# Nanobody edits against an archaeal nucleotidyl transferase domain

The target, a polymerase nucleotidyl transferase domain-containing protein from a Methanophagales archaeon: MPIYNELASIILKTEGVAKELQDSLSEIGVEAAFIYGSFASGKAGIDSDIDVFIIGEGNEDELIIKIREAERRLSREINYVLFTAKEFKRRERNKDPFVLNVLKEPKSMLVGDLSDLR

The starting binder, a 121-residue nanobody: QVQLQESGGGLVQPGGSLRLSCAASGRTDGRQWMSWFRQAPGKEREFVAVAMRSGGRAFYADSVQGRFTVSRDDAKNTVYLQMNSLKPEDTAVYYCAIAKIPTDTSPNNYWGQGTQVTVSA

In silico complex, binder last:
């Protein structure tokens, strides 16, 4: 069953990264967070960065500390973006090209649910 | 304090190519994006392109998709914009920015001085 082996490998890689980030972000009062980009699409290579989209109110200094800790544990750089819920809704309504492109692509949810923010 | 220096602008005929560079120096506060923007006379500054860190993805405005390519050299803190198939409507001052959100035009971002690109016959 070659396709089952490939699916299992993709799931293990994705779950490992997602679980590490969920653990790192669990203390932060974010409303939603998800992985996008190559890790969410299953195309991550050995040097791929981890792309994280974060929506919430919170102390960005604390977020940066958690992100740096996760980078060390995963041996990968993490690109994140932080929106307040208000700013996220405004940019989605105004068709911000970054927000729209990210929302159209595969996502691996870490925290919360995007439907609650719409 | 971060300083940004754009270069590579100029006058080019329609269909031509230019390559812009933006070098960053200094320290940033937190995680930030290096993006390209442009501003044509009488218009608001608009997003053009952003590259993720090396090996990452790029995002483009619809108006430049397929013609422009953005890349980064993280060792040099430099971002590049290769502009092909240039059109008169690409005429603008091109800015590099460091921002917390790649498409953000806030005056509180770090902005370069800009480099003029003029596309005319």

Numbering is sequential along each chain, not by an antibody scheme. All structures here are computed, so every binding effect is a prediction rather than a measurement.

The site spans target strands carrying D51, N79, Y80, V81 and F83, and a helix carrying F98, N101 and V102. Nearby lie the target's Y36, R91 and the acidic E60, E77, D96 and E105. All three of the binder's complementarity-determining regions (CDRs) make contact. Each design is built from and compared with the working design, the best so far.

## 1. S to Y at position 54

Binder S54, in CDR2, only grazes target D47 and D49. Computationally, the binder carrying Y binds comparably to the starting design, which stays in place. The ring rests against target D47 and S48, and binder R53 gains a salt bridge to target D49. Binder I101, however, leaves target V81 and R91, so gains and losses may cancel.

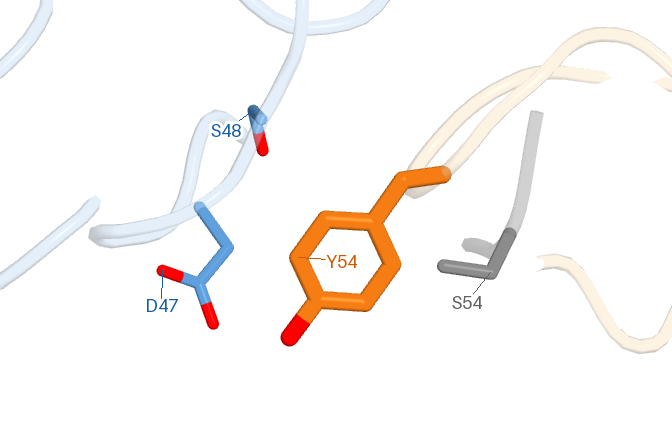
S to Y at position 54 near target D47 and S48, with the old side chain gray, the new one orange and target residues blue. These views use one predicted model apiece and draw its polar contacts as dashes; only those that persist from model to model count as bonds in the text.

## 2. R to K at position 53 and G to D at position 55

In CDR2, binder R53 forms a salt bridge with target E77 and a hydrogen bond with N79, while binder G55 has no consistent contact. Following both edits, predicted binding is enhanced, and this becomes the working design.

K53 bridges target D49 and E77, and D55 brushes target S38. Binder S54 gains a hydrogen bond to target D51, while binder W33 and framework F47 meet target F98 and P97, respectively. Lysine plausibly suits its position between acidic groups, but neither edit can be credited separately.

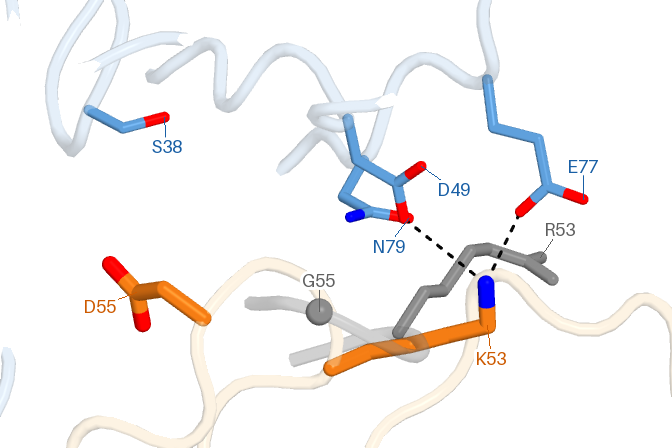
R to K at position 53 and G to D at position 55, with target S38, D49, E77 and N79.

## 3. W to R at position 33

Binder W33, in CDR1, lies against target F98. Checked in silico, arginine looks like a downgrade and is dropped. It loses F98 and only skims target Y36, N79, Y80 and V81. This largely nonpolar patch probably cannot compensate a charge that gives up water on binding.

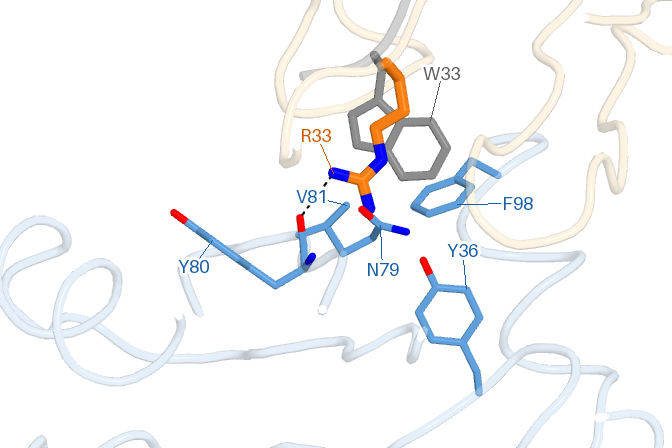
W to R at position 33, with target Y36, V81 and F98.

## 4. F to Y at position 59

Binder F59, in CDR2, rests on target F98 and N101. Computationally, the binder carrying Y compares favorably with the working design and replaces it.

Y59 keeps that packing, extends it to target V102 and E105, and hydrogen-bonds to E105. Binder D55 also gains a hydrogen bond to the backbone of target S38, although binder K53 loses target D49. The likely advantage is a hydroxyl that finds a partner while the ring stays on the helix.

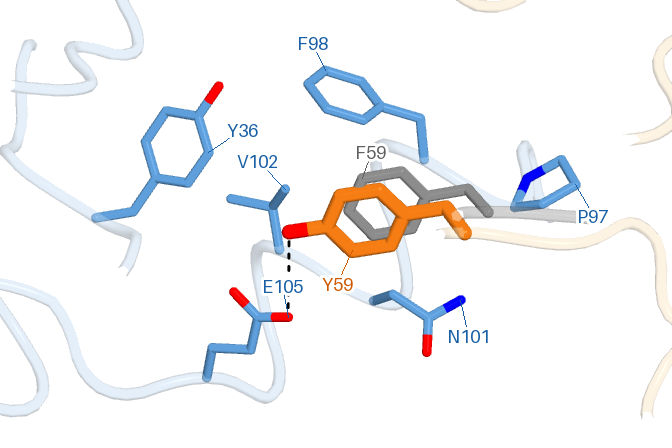
F to Y at position 59, with target F98, N101, V102 and E105.

## 5. P to K at position 102

Binder P102, in CDR3, sits against target F98. Following the edit, predicted binding is sharply reduced, and proline stays. The model cannot place this binder reliably, so its contacts are unknown. Proline restricts the backbone and offers a compact nonpolar surface, and losing either property could matter.

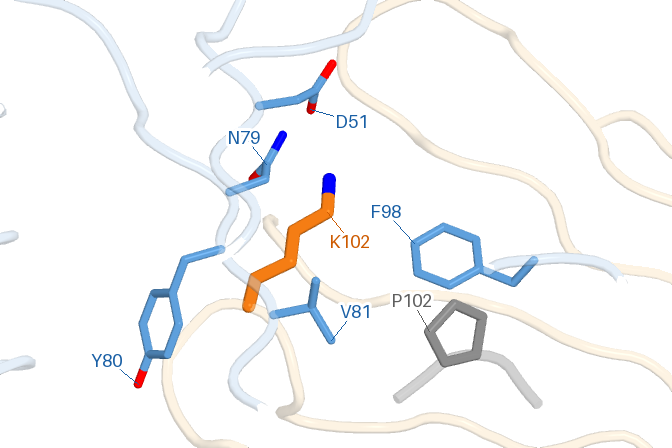
P to K at position 102, overlaid on the earlier pose, with target V81 and F98.

## 6. W to M at position 33

The binder's W33 contacts target F98. Checked in silico, methionine looks like a wash and is not adopted. It makes only glancing contact with target Y36 and V81, while binder K53 and R57 gain salt bridges to target D49 and D51, respectively. Tryptophan seems dispensable if its replacement is nonpolar.

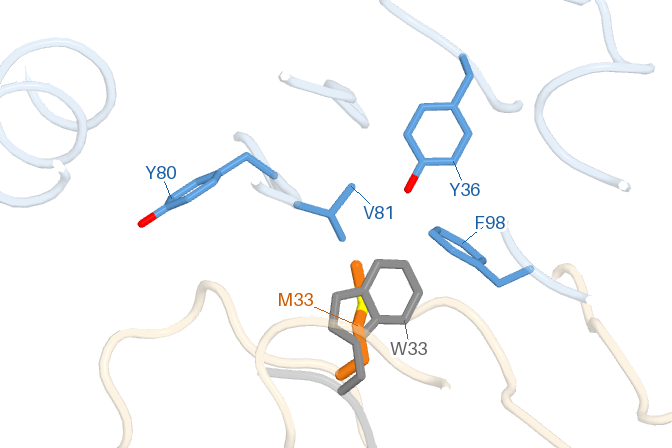
W to M at position 33, with target Y36, V81 and F98.

## 7. R to V at position 31 and P to I at position 102

Binder R31, in CDR1, touches target Y80 and forms a salt bridge with E71, close to the like-charged R68. Binder P102 meets target F98. Computationally, the binder carrying both edits binds far less favorably than the working design and is discarded. No dependable pose emerges. Losing proline could suffice, as in design 5, but the two effects cannot be separated.

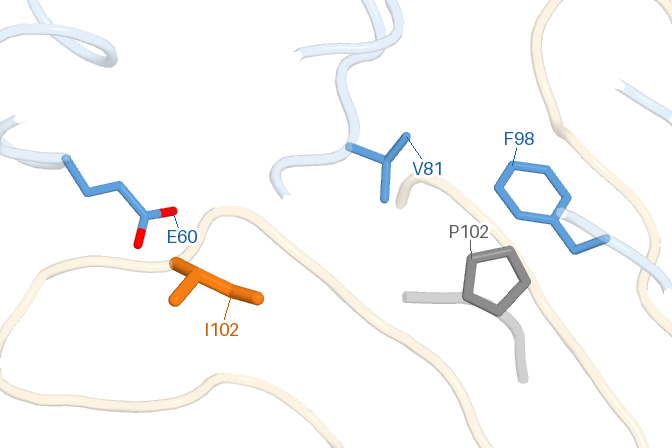
P to I at position 102, overlaid on the earlier pose, with target V81 and F98.

## 8. M to S at position 52

Binder M52, in CDR2, lies against target Y36 and D51. Following the edit, predicted binding is essentially unaltered, and methionine stays. The small serine only brushes D51, while binder F47's fellow aromatic W33 takes over target V81 from binder I101. Methionine's packing apparently contributes little, or is readily compensated.

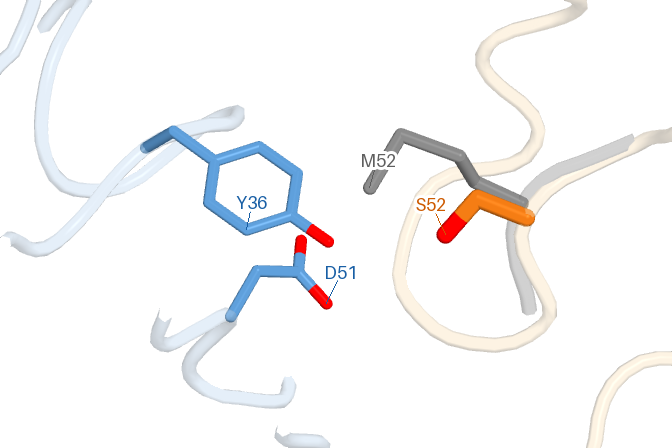
M to S at position 52, with target Y36 and D51.

## 9. R to F at position 31 and Y to V at position 59

Binder R31 engages target E71 and Y80 near R68, and binder Y59 runs along the target's F98 helix and hydrogen-bonds to E105. Checked in silico, the pair of edits looks about neutral and is not kept.

F31 has no lasting contact, and V59 touches target P97 and N101. Binder D29, Q32 and M52 pick up target I64, Y80 and F98, respectively. This repacking, or relief from repulsion by R68, may offset the lost polar bonds.

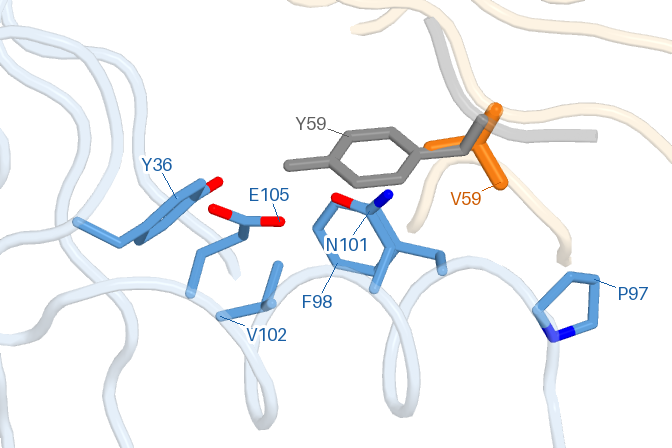
Y to V at position 59, with target P97, F98, N101 and E105.

## 10. P to V at position 102 and D to E at position 104

In CDR3, binder P102 contacts target F98, and binder D104 forms a salt bridge with target R91. Computationally, the doubly edited binder compares very unfavorably with the working design and is rejected. Its placement is uncertain. Glutamate preserves the charge, making proline loss the likelier cause, though the longer acidic side chain could also fit poorly.

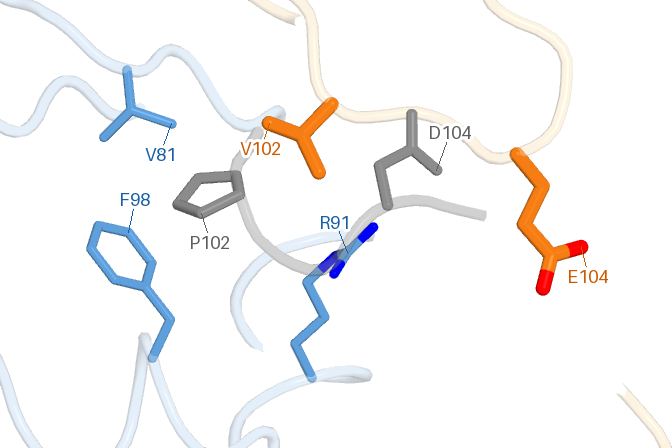
P to V at position 102 and D to E at position 104, overlaid on the earlier pose, with target R91 and F98.

## 11. W to R at position 33 and Y to K at position 59

Binder W33 and Y59 both touch target F98, and Y59 also engages target N101, V102 and E105. Following both edits, predicted binding is greatly reduced, and neither is kept. No reliable pose is found. Replacing both rings with charges probably leaves F98 poorly covered. Arginine was already unfavorable in design 3, and lysine's own share is unknown.

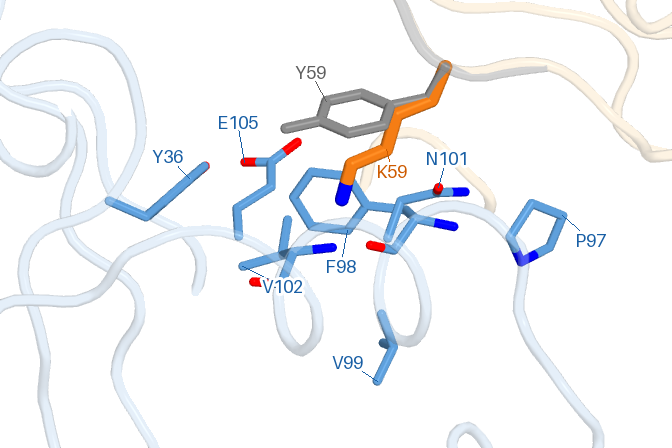
Y to K at position 59, overlaid on the earlier pose, with target F98, N101, V102 and E105.

## 12. S to N at position 54 and D to Y at position 104

Binder S54 touches target D49 and hydrogen-bonds to D51, while binder D104 pairs with target R91. Checked in silico, the combination looks like a major downgrade and is dropped. The model settles on no trustworthy arrangement. Tyrosine cannot form the salt bridge, and asparagine may crowd serine's site, so either edit could be responsible.

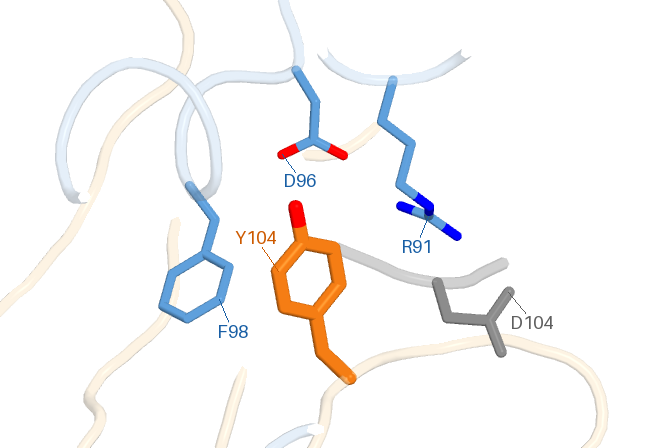
D to Y at position 104, overlaid on the earlier pose, with target R91, D96 and F98.

## 13. W to L at position 33

Binder W33 rests against target F98. Computationally, the binder carrying L binds comparably to the working design, which is retained. Leucine makes no persistent target contact, but binder M52 now reaches F98, and binder K53 regains target D49. As with methionine, a smaller nonpolar residue seems tolerated, perhaps because neighbors adjust.

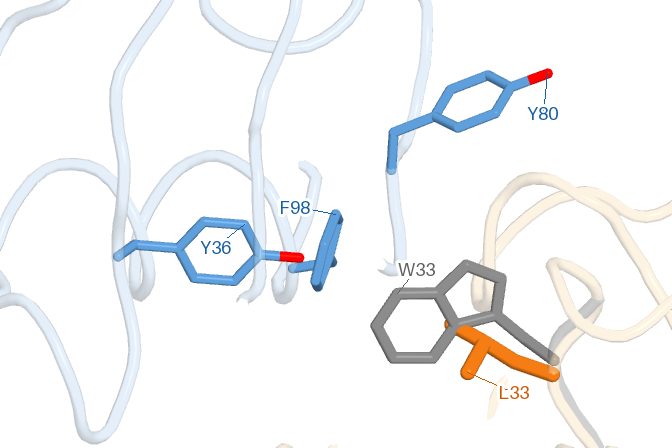
W to L at position 33, with target Y36, Y80 and F98.

## 14. P to V at position 102

Binder P102 contacts target F98, and here it is edited alone. Following the edit, predicted binding falls steeply, and proline stays. The pose is again unresolved. Valine alone thus suffices for a loss like that in design 10. Because it is also small and nonpolar, proline's ring shape or backbone constraint probably matters more than hydrophobicity.

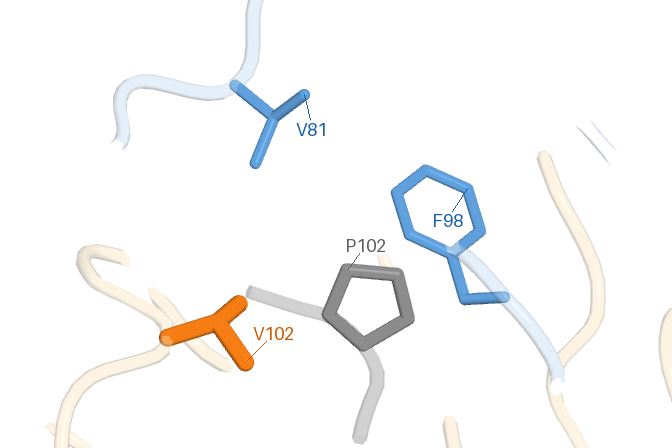
P to V at position 102, overlaid on the earlier pose, with target V81 and F98.

## 15. P to Y at position 102

The edit puts an aromatic ring where binder P102 meets target F98. Checked in silico, it looks like a severe downgrade and is not adopted. Y102 still touches F98, but the binder shifts. Its M52 loses target D51, and its D55 loses target S38. Contact with F98 appears insufficient without the loop geometry that proline likely supports.

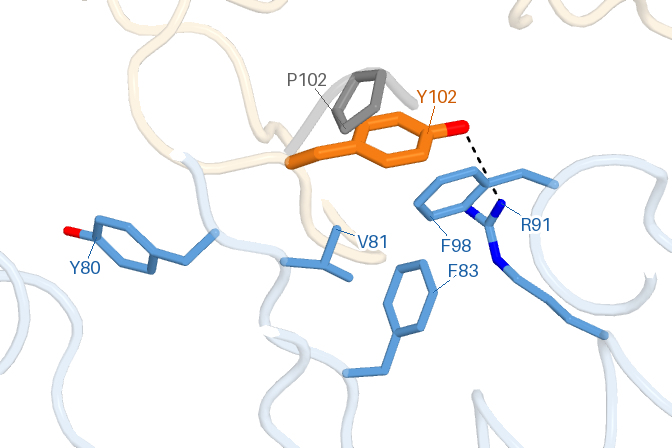
P to Y at position 102, with target V81, F83 and F98.

## 16. W to F at position 33

Binder W33 presents its double ring to target F98. Computationally, the binder carrying F compares favorably with the working design and takes its place.

F33 packs against target V81, while binder M52 trades target D51 for F98. The smaller ring may let both nonpolar target residues be covered. Leucine allowed the same methionine contact but made no steady contact of its own, which may explain the difference.

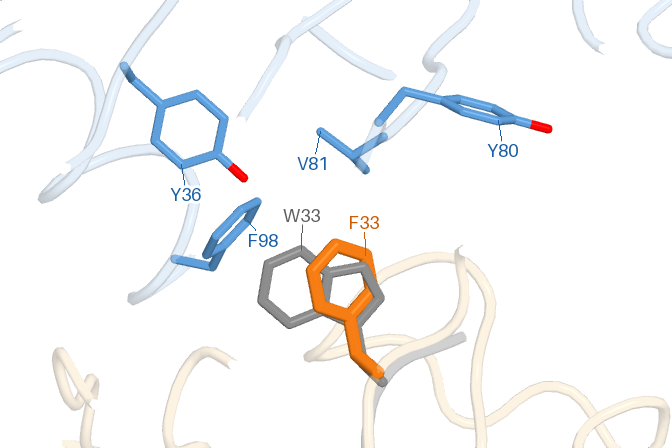
W to F at position 33, with target Y36, V81 and F98.

## 17. Y to L at position 59

Binder Y59 contacts target F98, N101 and V102 and hydrogen-bonds to E105. Following the edit, predicted binding is reduced, and tyrosine stays. Leucine keeps F98 and N101 but misses V102 and E105. Binder F33 also loses target V81, and binder M52 loses target Y36. Shorter reach and the missing hydroxyl are likely costs, which the repacking in design 9 may have masked for valine.

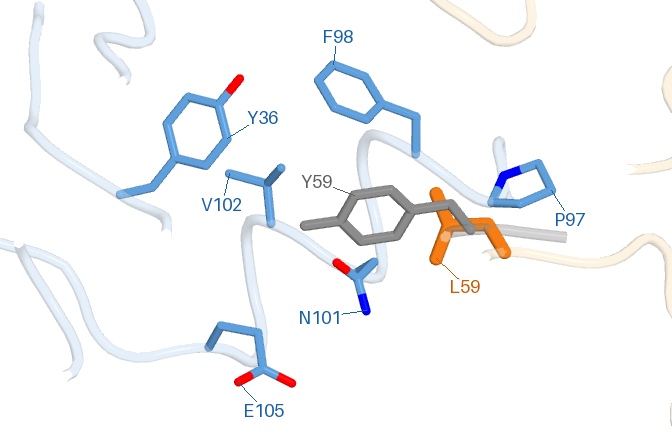
Y to L at position 59, with target F98, N101, V102 and E105.

## 18. K to Y at position 53

Binder K53 forms salt bridges with target D49 and E77. Checked in silico, tyrosine looks like a step down and is dropped. It makes only marginal contact with target D49 and N79. A neutral ring probably cannot replace a positive charge between these carboxylates.

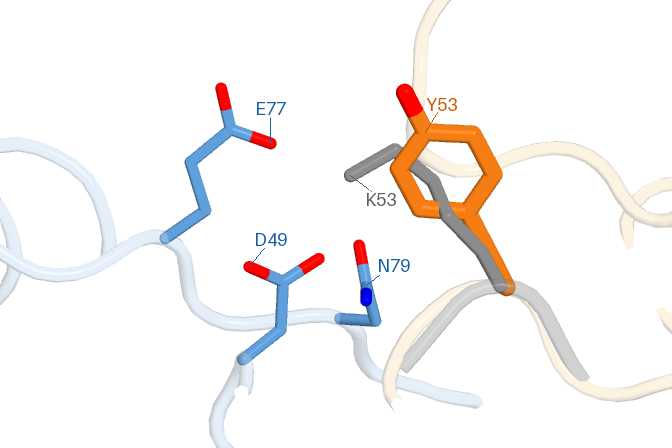
K to Y at position 53, with target D49, E77 and N79.

## The final design

Design 16 is the best overall, with a confidently modeled interface and far better predicted binding than the start. It carries W to F at position 33, R to K at position 53, G to D at position 55 and F to Y at position 59.

Final sequence: QVQLQESGGGLVQPGGSLRLSCAASGRTDGRQFMSWFRQAPGKEREFVAVAMKSDGRAYYADSVQGRFTVSRDDAKNTVYLQMNSLKPEDTAVYYCAIAKIPTDTSPNNYWGQGTQVTVSA

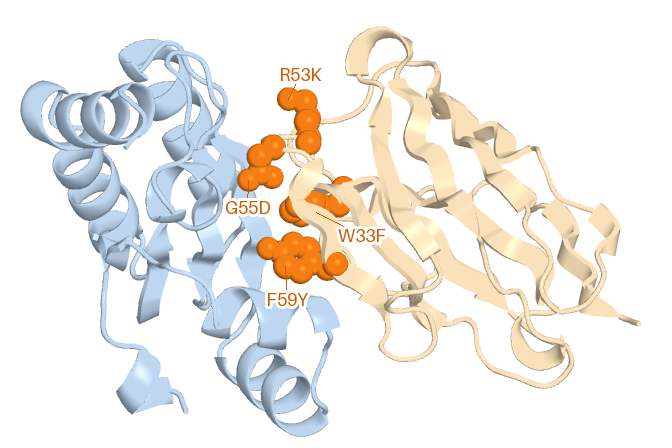
The final complex, with the target pale blue, the binder pale orange and side chains that differ from the start as orange spheres.

## What the target wants from a binder

The predictions favor nonpolar cover for target V81 and F98, surrounded by matched polar groups. Proline at binder position 102 is the clearest preference. Phenylalanine does best at binder position 33, where tryptophan, methionine and leucine are tolerated. Tyrosine at binder position 59 both packs along the helix and hydrogen-bonds to target E105.

Around this core, the models favor a positive charge at binder position 53, facing target D49 and E77. Lysine there was adopted only together with D55, which bonds to the backbone of target S38. Binder D104, paired with target R91, seems worth keeping, although it was never edited alone. The same caution applies to the apparent tolerance at binder position 31. Binder positions 52 and 54 each accept a very different side chain without predicted gain.

The predictions argue against replacing the binder's P102, putting arginine at position 33, trading Y59 for leucine, or exchanging the charge at position 53 for a neutral ring.